Engineer: The target is a bacterial coiled coil domain-containing protein: MSEKEAYEKKLQAQLDEWNSEIDKLKAKADKAEADAQLEYYQQIDALREKQEKSNQKLDELKSASDDAWKDLKTGIDSALDSLGRSLESAKSRFK

The starting nanobody, numbered sequentially along its chain, is: QVQLVESGGGLVQPGGSLRLSCAASGSIFFLSDTGWYRQAPGKQRELVAHIEKFGLIDYADSVKGRFTISRDNAKNTVYLQMNSLKPEDTAVYYCNEEDKRYDDDSGEPIGPYDSWGQGTQVTVSS

This is the structural model for those sequences.
Amino acid sequence: MSEKEAYEKKLQAQLDEWNSEIDKLKAKADKAEADAQLEYYQQIDALREKQEKSNQKLDELKSASDDAWKDLKTGIDSALDSLGRSLESAKSRFK
Amino acid sequence: QVQLVESGGGLVQPGGSLRLSCAASGSIFFLSDTGWYRQAPGKQRELVAHIEKFGLIDYADSVKGRFTISRDNAKNTVYLQMNSLKPEDTAVYYCNEEDKRYDDDSGEPIGPYDSWGQGTQVTVSS
């Protein structure tokens, strides 16, 4: 397995896990009291924007050649870092 | 405050095995890159094995095929399985955690902000 393929697999697995966690936060927001729901939905919307950007970066990686994919790595790592940190923050706020 | 605690060092014979552990606290572990470095007397600290938060792994040429780095995010722990040990592997082994962050506007890396353990001695001697 090439280094690119290994990186792709790890990123996809991480994104799949985080997608499931976002779904759990959405379910929690749906059950929350009305006065908390607006803030929770706003945070979920922000997470879904970051999720979309991360999916786009993974798609770019999948399309990149073995010779060129490392040029994309900083942007990919940045997008996933942003999503991961935002998700962790949201989890601490959803009581 | 990030704290890293190494364990698992000791004295072993050539050809033996050891498993090093590094437990982290006070950080968002799953968002950090982690690694093992070693320093033999009179030498500079050198990379042994490094595992990125998103799974890329790198090894020093001298340990490839003999050492395996792994991490368990549920336990906030990184491991180094050391097989087929040689006398030249004798060193103090240090755990490292790198908190790489990115500028929200530019996307450029900020840091890394490094944390280090106090080290664990590995001695390979007949």
């Amino acid at each position: 397995m090439s280094e690119k393929e290994a990186y792709e697999k790890k990123l996809q697995a991480q994104l799949d896990e985080w997608n499931s966690e976002i779904d759990k936060l959405k379910a929690k927001a749906d059950k929350a009291e009305a006065d908390a729901q607006l803030e929770y939905y706003q945070q979920i919307d922000a997470l879904r924007e970051k999720q979309e950007k991360s999916n786009q970066k993974l798609d770019e990686l999948k399309s990149a050649s073995d010779d060129a994919w490392k040029d994309l790595k900083t942007g990919i790592d940045s997008a996933l870092d942003s999503l991961g940190r935002s998700l962790e923050s949201a989890k601490s706020r959803f009581k | 405050q990030v704290q890293l605690v190494e364990s698992g060092g000791g004295l072993v014979q050539p050809g033996g095995s050891l498993r090093l552990s590094c437990a982290a606290s006070g950080s968002i572990f799953f968002l950090s890159d982690t690694g093992w470095y070693r320093q033999a007397p009179g030498k500079q600290r050198e990379l042994v094995a490094h595992i990125e938060k998103f799974g890329l792994i790198d090894y020093a040429d001298s340990v490839k095929g003999r050492f395996t780095i792994s991490r368990d995010n549920a336990k906030n722990t990184v491991y180094l399985q050391m097989n087929s040990l040689k006398p030249e592997d004798t060193a103090v082994y240090y755990c490292n955690e790198e908190d790489k962050r990115y500028d929200d506007d530019s996307g450029e890396p900020i840091g890394p902000y490094d944390s280090w353990g106090q080290g664990t001695q590995v001695t390979v001697s007949s």

What does the site look like?

Analyst: It is helical, mixing hydrophobic target residues Y7, L11, W18, W69 and L80 with charged K73, D77, D81, R85 and E88. All structures and binding outcomes here are computed, not measured.

Engineer: Rate F54S+L56V+G107V: helps, hurts, or neutral? Binder F54 rests against target L11, W18, D77 and L80, L56 against Y7, and G107 grazes T74 and S78.

Analyst: It is predicted to hurt greatly, leaving no reliable pose. Losing the F54 ring plausibly empties a hydrophobic patch, though no mutation is isolated.

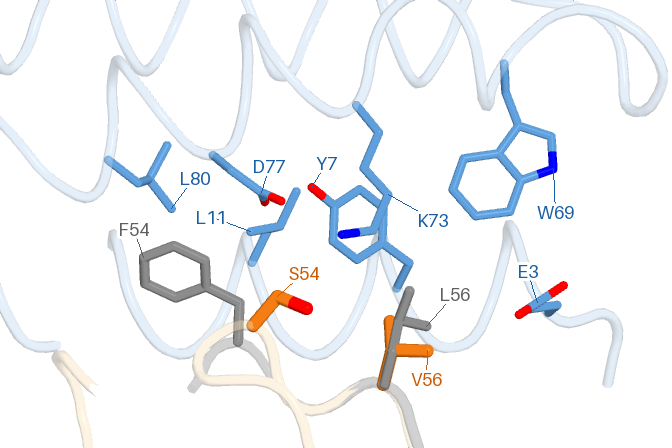
F54S and L56V overlaid on the earlier pose near target Y7, L11 and L80, with old side chains gray, new ones orange and target residues blue. Only one of the repeated predictions is pictured each time, with dashes for its possible hydrogen bonds; the discussion ignores those that don't recur across predictions.

Engineer: Binder D99 forms a salt bridge with target R85. Would D99Q bind better or worse than the starting design?

Analyst: About the same, by prediction. Glutamine hydrogen-bonds to R85 instead, so the charge seems dispensable. Binder K53 also switches from target D81 to D77.

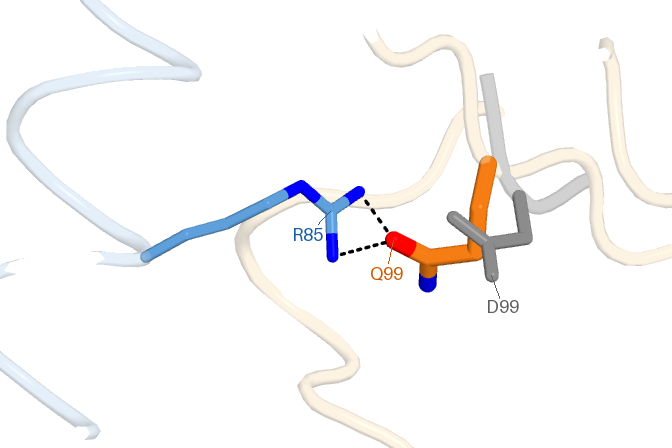
D99Q beside target R85.

Engineer: Is I28L+I57T+E98K expected to increase affinity? Binder I28 skims target R85 and E88; the others make no lasting contact.

Analyst: No, a decrease is expected, and the pose becomes uncertain. The contacts don't explain why.

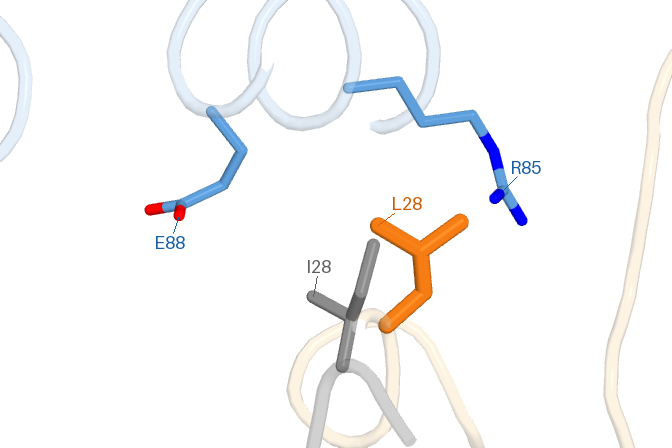
I28L beside target R85 and E88.

Engineer: Binder L56 leans on target Y7. Can L56D out-bind the starting design?

Analyst: No, it is predicted to fall far short, with no dependable pose. A short, charged side chain probably makes a poor partner for that ring.

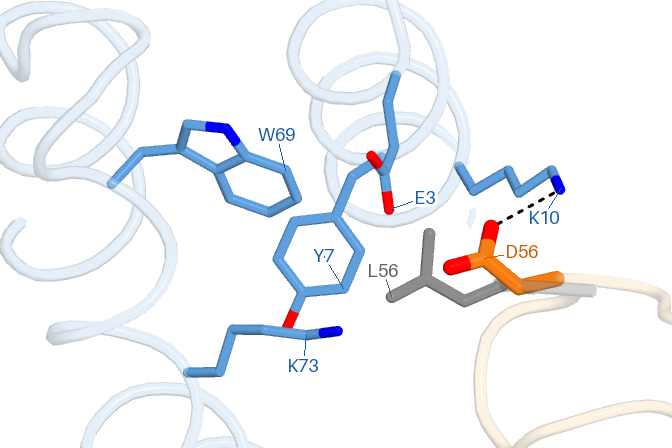
L56D near target E3, Y7, W69 and K73.

Engineer: How does F30W+D99S rate? Binder F30 lies against target W18 and E88, and D99 pairs with R85.

Analyst: It hurts badly in the model, which finds no convincing pose. Since position 99 tolerates losing its charge, tryptophan's bulk is a suspect, but serine could contribute.

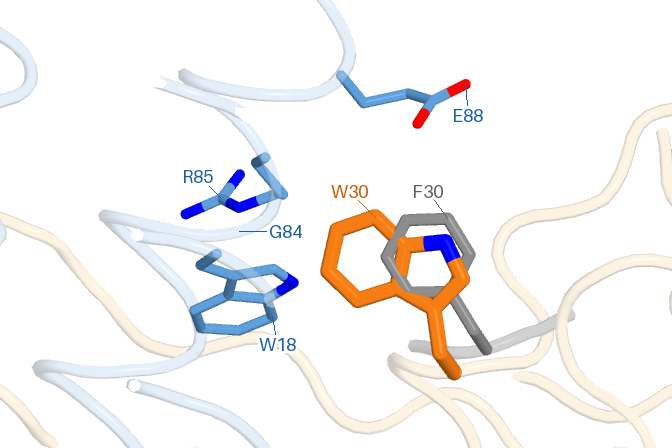
F30W near target W18, R85 and E88.

Engineer: Would L56F, replacing the binder's leucine against target Y7, bind better or worse?

Analyst: Worse, by prediction, with an unsettled pose. Hydrophobicity alone seems insufficient; leucine's size and shape probably matter too.

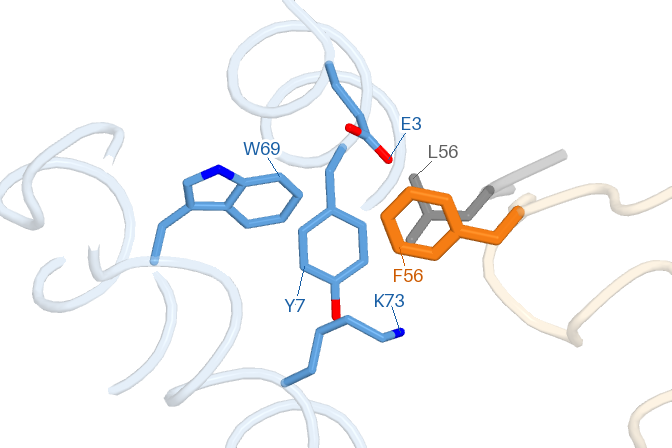
L56F near target Y7 and W69.

Engineer: Is F30Y+S106T expected to raise affinity? Binder F30 touches target W18 and E88, while S106 has no steady partner.

Analyst: Yes, an increase is expected, making this the best design so far. Y30 keeps that packing, reaches Q14 and hydrogen-bonds to W18 and E88. Binder I28 also settles against E88, and L56 against E3. T106 stays unengaged, so the added hydroxyl of Y30 is the likelier cause, though it is not isolated.

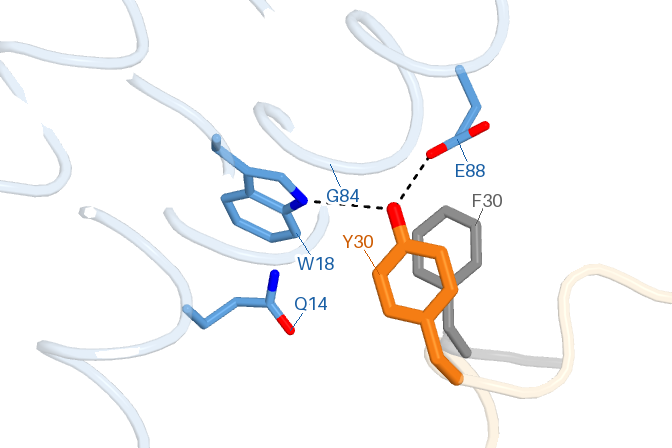
F30Y among target Q14, W18 and E88.

Engineer: Binder K53 forms a salt bridge with target D81, near the like-charged R85. Can K53N out-bind the best design so far?

Analyst: No, it is predicted to fall short. Asparagine holds no steady contact, probably lacking both the reach and the charge for D81.

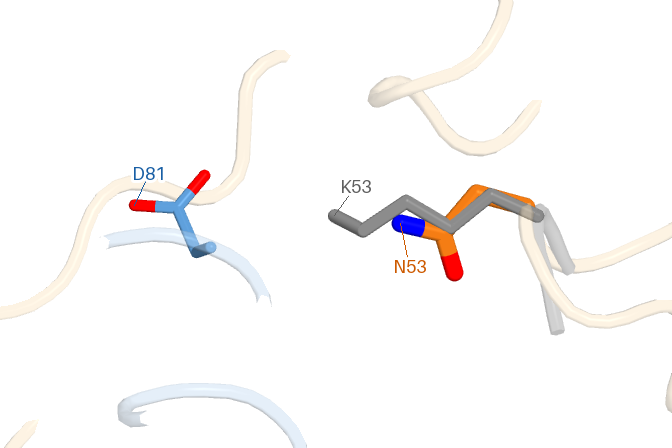
K53N beside target D81.

Engineer: Does I28P+L31M+D104E help, hurt or do neither? Binder I28 touches target E88, L31 sits against W18, G84 and R85, and D104 hydrogen-bonds to S82.

Analyst: The prediction is that it hurts greatly. P28 leaves E88, M31 loses W18, and binder Y30 drops its hydrogen bond to W18. E104 keeps S82 and gains a salt bridge with target K50, apparently too little to offset the loosening around W18.

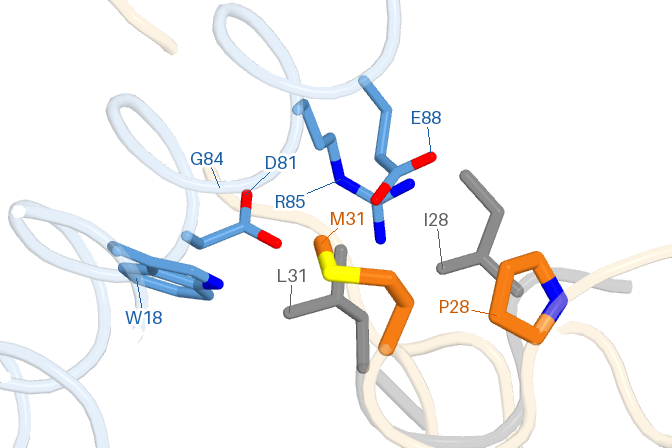
L31M and I28P near target W18, R85 and E88.

Engineer: Binder K53 pairs with target D81. Would K53R bind better or worse?

Analyst: Better, by prediction, and it becomes the best design so far. Arginine keeps the salt bridge and also packs against D81. Its broad, flat charged group probably suits this acidic spot, despite target R85 nearby.

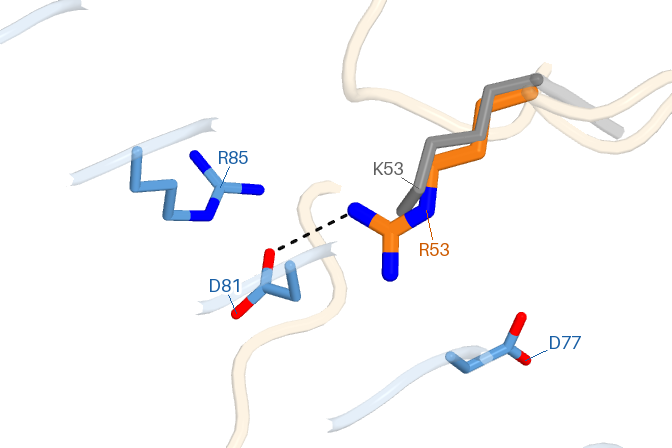
R53 from K53R near target D77, D81 and R85.

Engineer: Should we expect higher affinity from Y30F+I57T+K100I? Binder Y30 hydrogen-bonds to target W18 and E88, K100 makes a backbone hydrogen bond to R85, and I57 has no stable contact.

Analyst: No, a large decrease is expected. F30 still packs but loses both hydrogen bonds, I100 only brushes D81 and R85, and binder F54 comes off W18. That fits a useful hydroxyl at position 30, although the other mutations may share the blame.

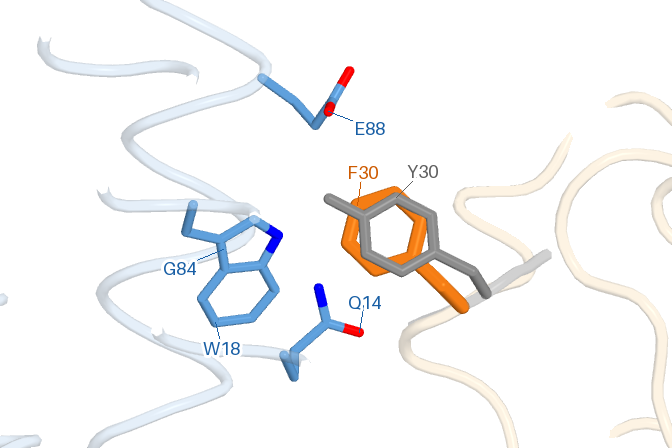
Y30F near target W18 and E88.

Engineer: Can L56E+R101K out-bind the best design so far? Binder L56 now nestles among target E3, Y7, W69 and K73, and R101 sits near the like-charged R85.

Analyst: No, it falls far short in the model. K101 packs against R85, but E56 loses its packing and faces the negative E3, while binder E52 loses its salt bridge to K73. As with aspartate, an acid at 56 is the likely problem.

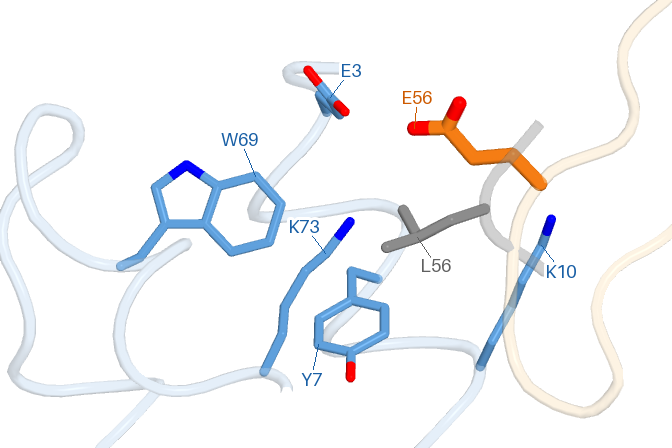
L56E near target E3, Y7, W69 and K73.

Engineer: How would you rate K100Y+D104Y? Binder K100 has its backbone hydrogen bond to target R85; D104 pairs with K50 and hydrogen-bonds to S82.

Analyst: It is predicted to hurt severely, with no trustworthy pose. Lost polar contacts or the bulk of the rings could be responsible.

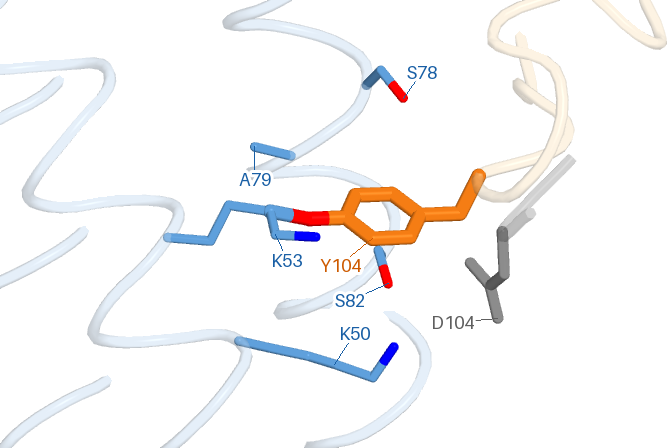
D104Y near target K50, S78 and S82.

Engineer: Would D99Q+I110L+Y113I bind better or worse? Binder D99 pairs with target R85; I110 and Y113 have no regular partners.

Analyst: It is predicted to bind better, becoming the best design so far. Q99 only grazes R85, and L110 and I113 remain unengaged. The gains lie elsewhere: binder R53 adds a salt bridge to target D77, the G107 backbone hydrogen-bonds to S78, and P109 meets T74. Like-charge encounters of binder E52 with D77 and R101 with R85 also disappear. CDR3 may be settling differently, but no single mutation earns the credit, and D99Q alone is neutral in the starting design.

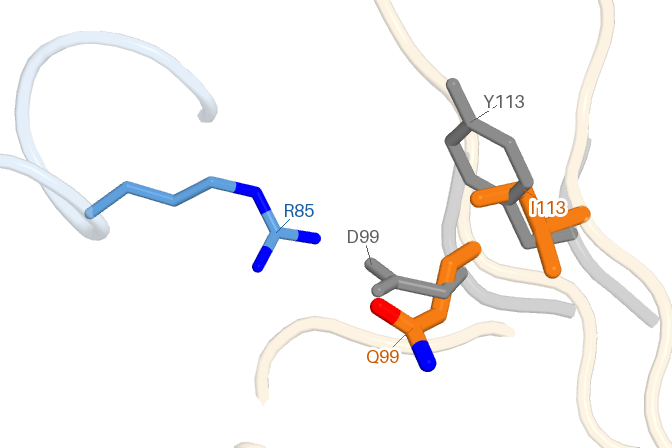
D99Q and Y113I, with target R85.

Engineer: Is G111E+D114E expected to increase affinity? Neither binder residue steadily touches the target.

Analyst: No change is expected, so it is not kept. Both glutamates stay out of contact, and a new salt bridge between binder K100 and target D77 brings no evident benefit.

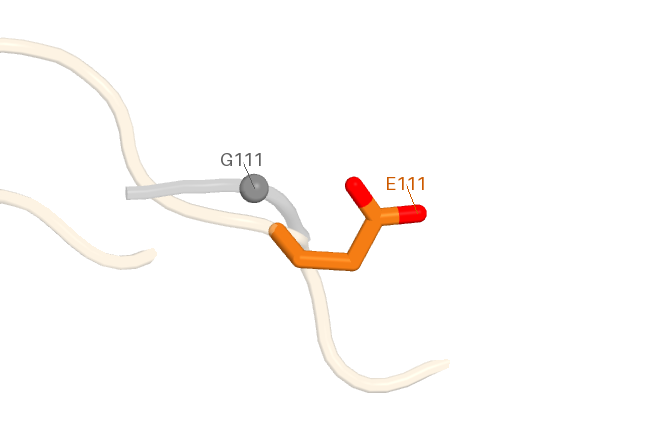
G111E, with no target residue close enough to draw.

Engineer: Can G111E alone, at that unengaged binder position, out-bind the best design so far?

Analyst: No, the prediction is a tie, and glycine stays. Glutamate finds no partner, which probably explains the indifference.

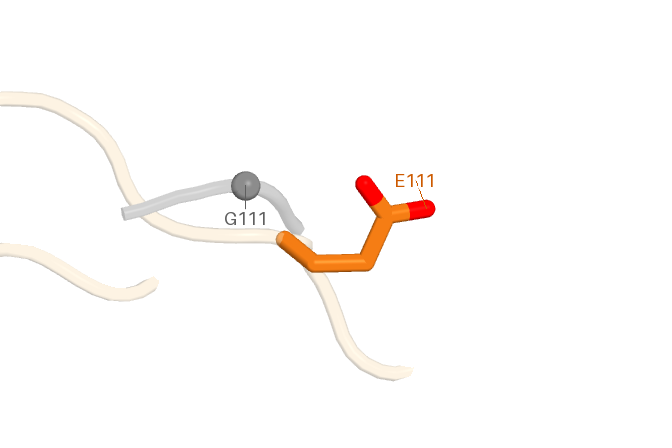
G111E, with no target residue in range.

Engineer: Rate Y30N. Binder Y30 both packs against and hydrogen-bonds to target W18 and E88.

Analyst: It hurts greatly, by prediction. N30 holds no steady contact, and binder R53 loses its salt bridge to D77 and its packing on D81. Polarity alone seems inadequate; the position probably needs a ring of the right size to carry the polar group into reach.

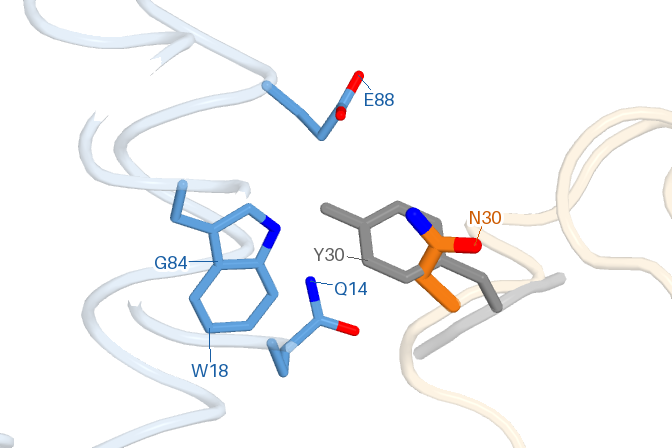
Y30N near target Q14, W18 and E88.

Engineer: Binder L31 fits against target W18, G84 and R85. Would L31F bind better or worse?

Analyst: Far worse in the model, with no credible pose. The space over G84 may suit leucine's shape closely, which also fits methionine losing W18.

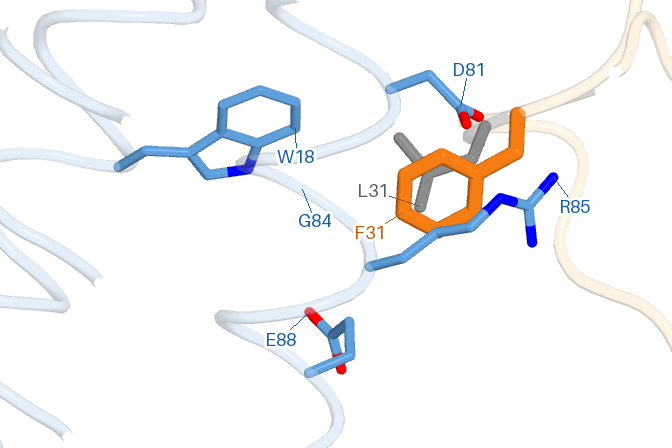
L31F near target W18, G84 and R85.

Engineer: Is L56G+Q99E+G107D expected to raise affinity? Binder L56 contacts target E3, Y7, W69 and K73, Q99 skims R85, and the G107 backbone hydrogen-bonds to S78.

Analyst: No, a large decrease is expected. E99 forms a salt bridge with R85, and D107 packs against and hydrogen-bonds to S78, but G56 loses its contacts. Those polar gains apparently cannot replace the leucine, though its role is not isolated here.

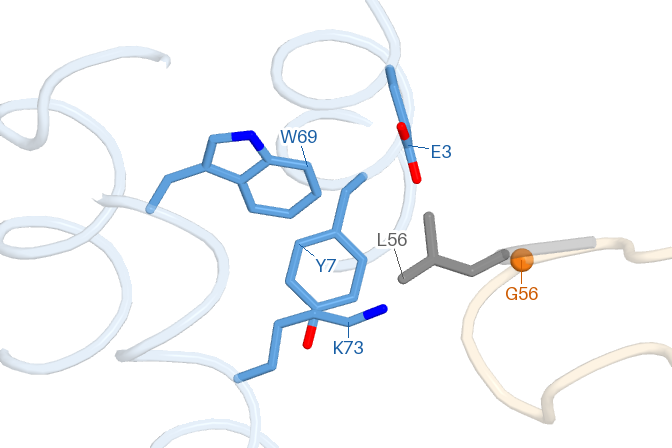
L56G near target E3, Y7, W69 and K73.

Engineer: Which design comes out best overall?

Analyst: The one carrying F30Y+K53R+D99Q+S106T+I110L+Y113I. It has a confident modelled interface and is predicted to bind far better than the start: QVQLVESGGGLVQPGGSLRLSCAASGSIFYLSDTGWYRQAPGKQRELVAHIERFGLIDYADSVKGRFTISRDNAKNTVYLQMNSLKPEDTAVYYCNEEQKRYDDDTGEPLGPIDSWGQGTQVTVSS

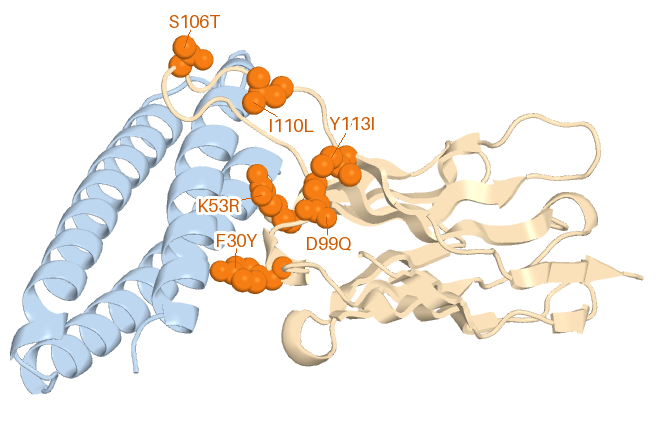
The final complex, with the target pale blue, the binder pale orange and side chains that differ from the start as orange spheres.

Engineer: What does this target want from a binder?

Analyst: The predictions favor closely fitted side chains around target W18: tyrosine at binder position 30, which also hydrogen-bonds to E88, and leucine at 31. They favor leucine at 56, against Y7 and W69. Binder F54 covers L11, W18 and L80 and looks worth keeping, though it is never changed alone.

On the charged side, they favor arginine at binder position 53 for target D77 and D81. Binder E52 pairs with K73, while Y102, G107 and P109 cover the stretch from T74 to D81; their individual importance is not established.

The predictions argue against asparagine at binder positions 30 or 53, phenylalanine at 31 or 56, and acids at 56, and less certainly against tryptophan at 30. An extra salt bridge does not by itself improve predicted binding, especially when hydrophobic packing is lost alongside it.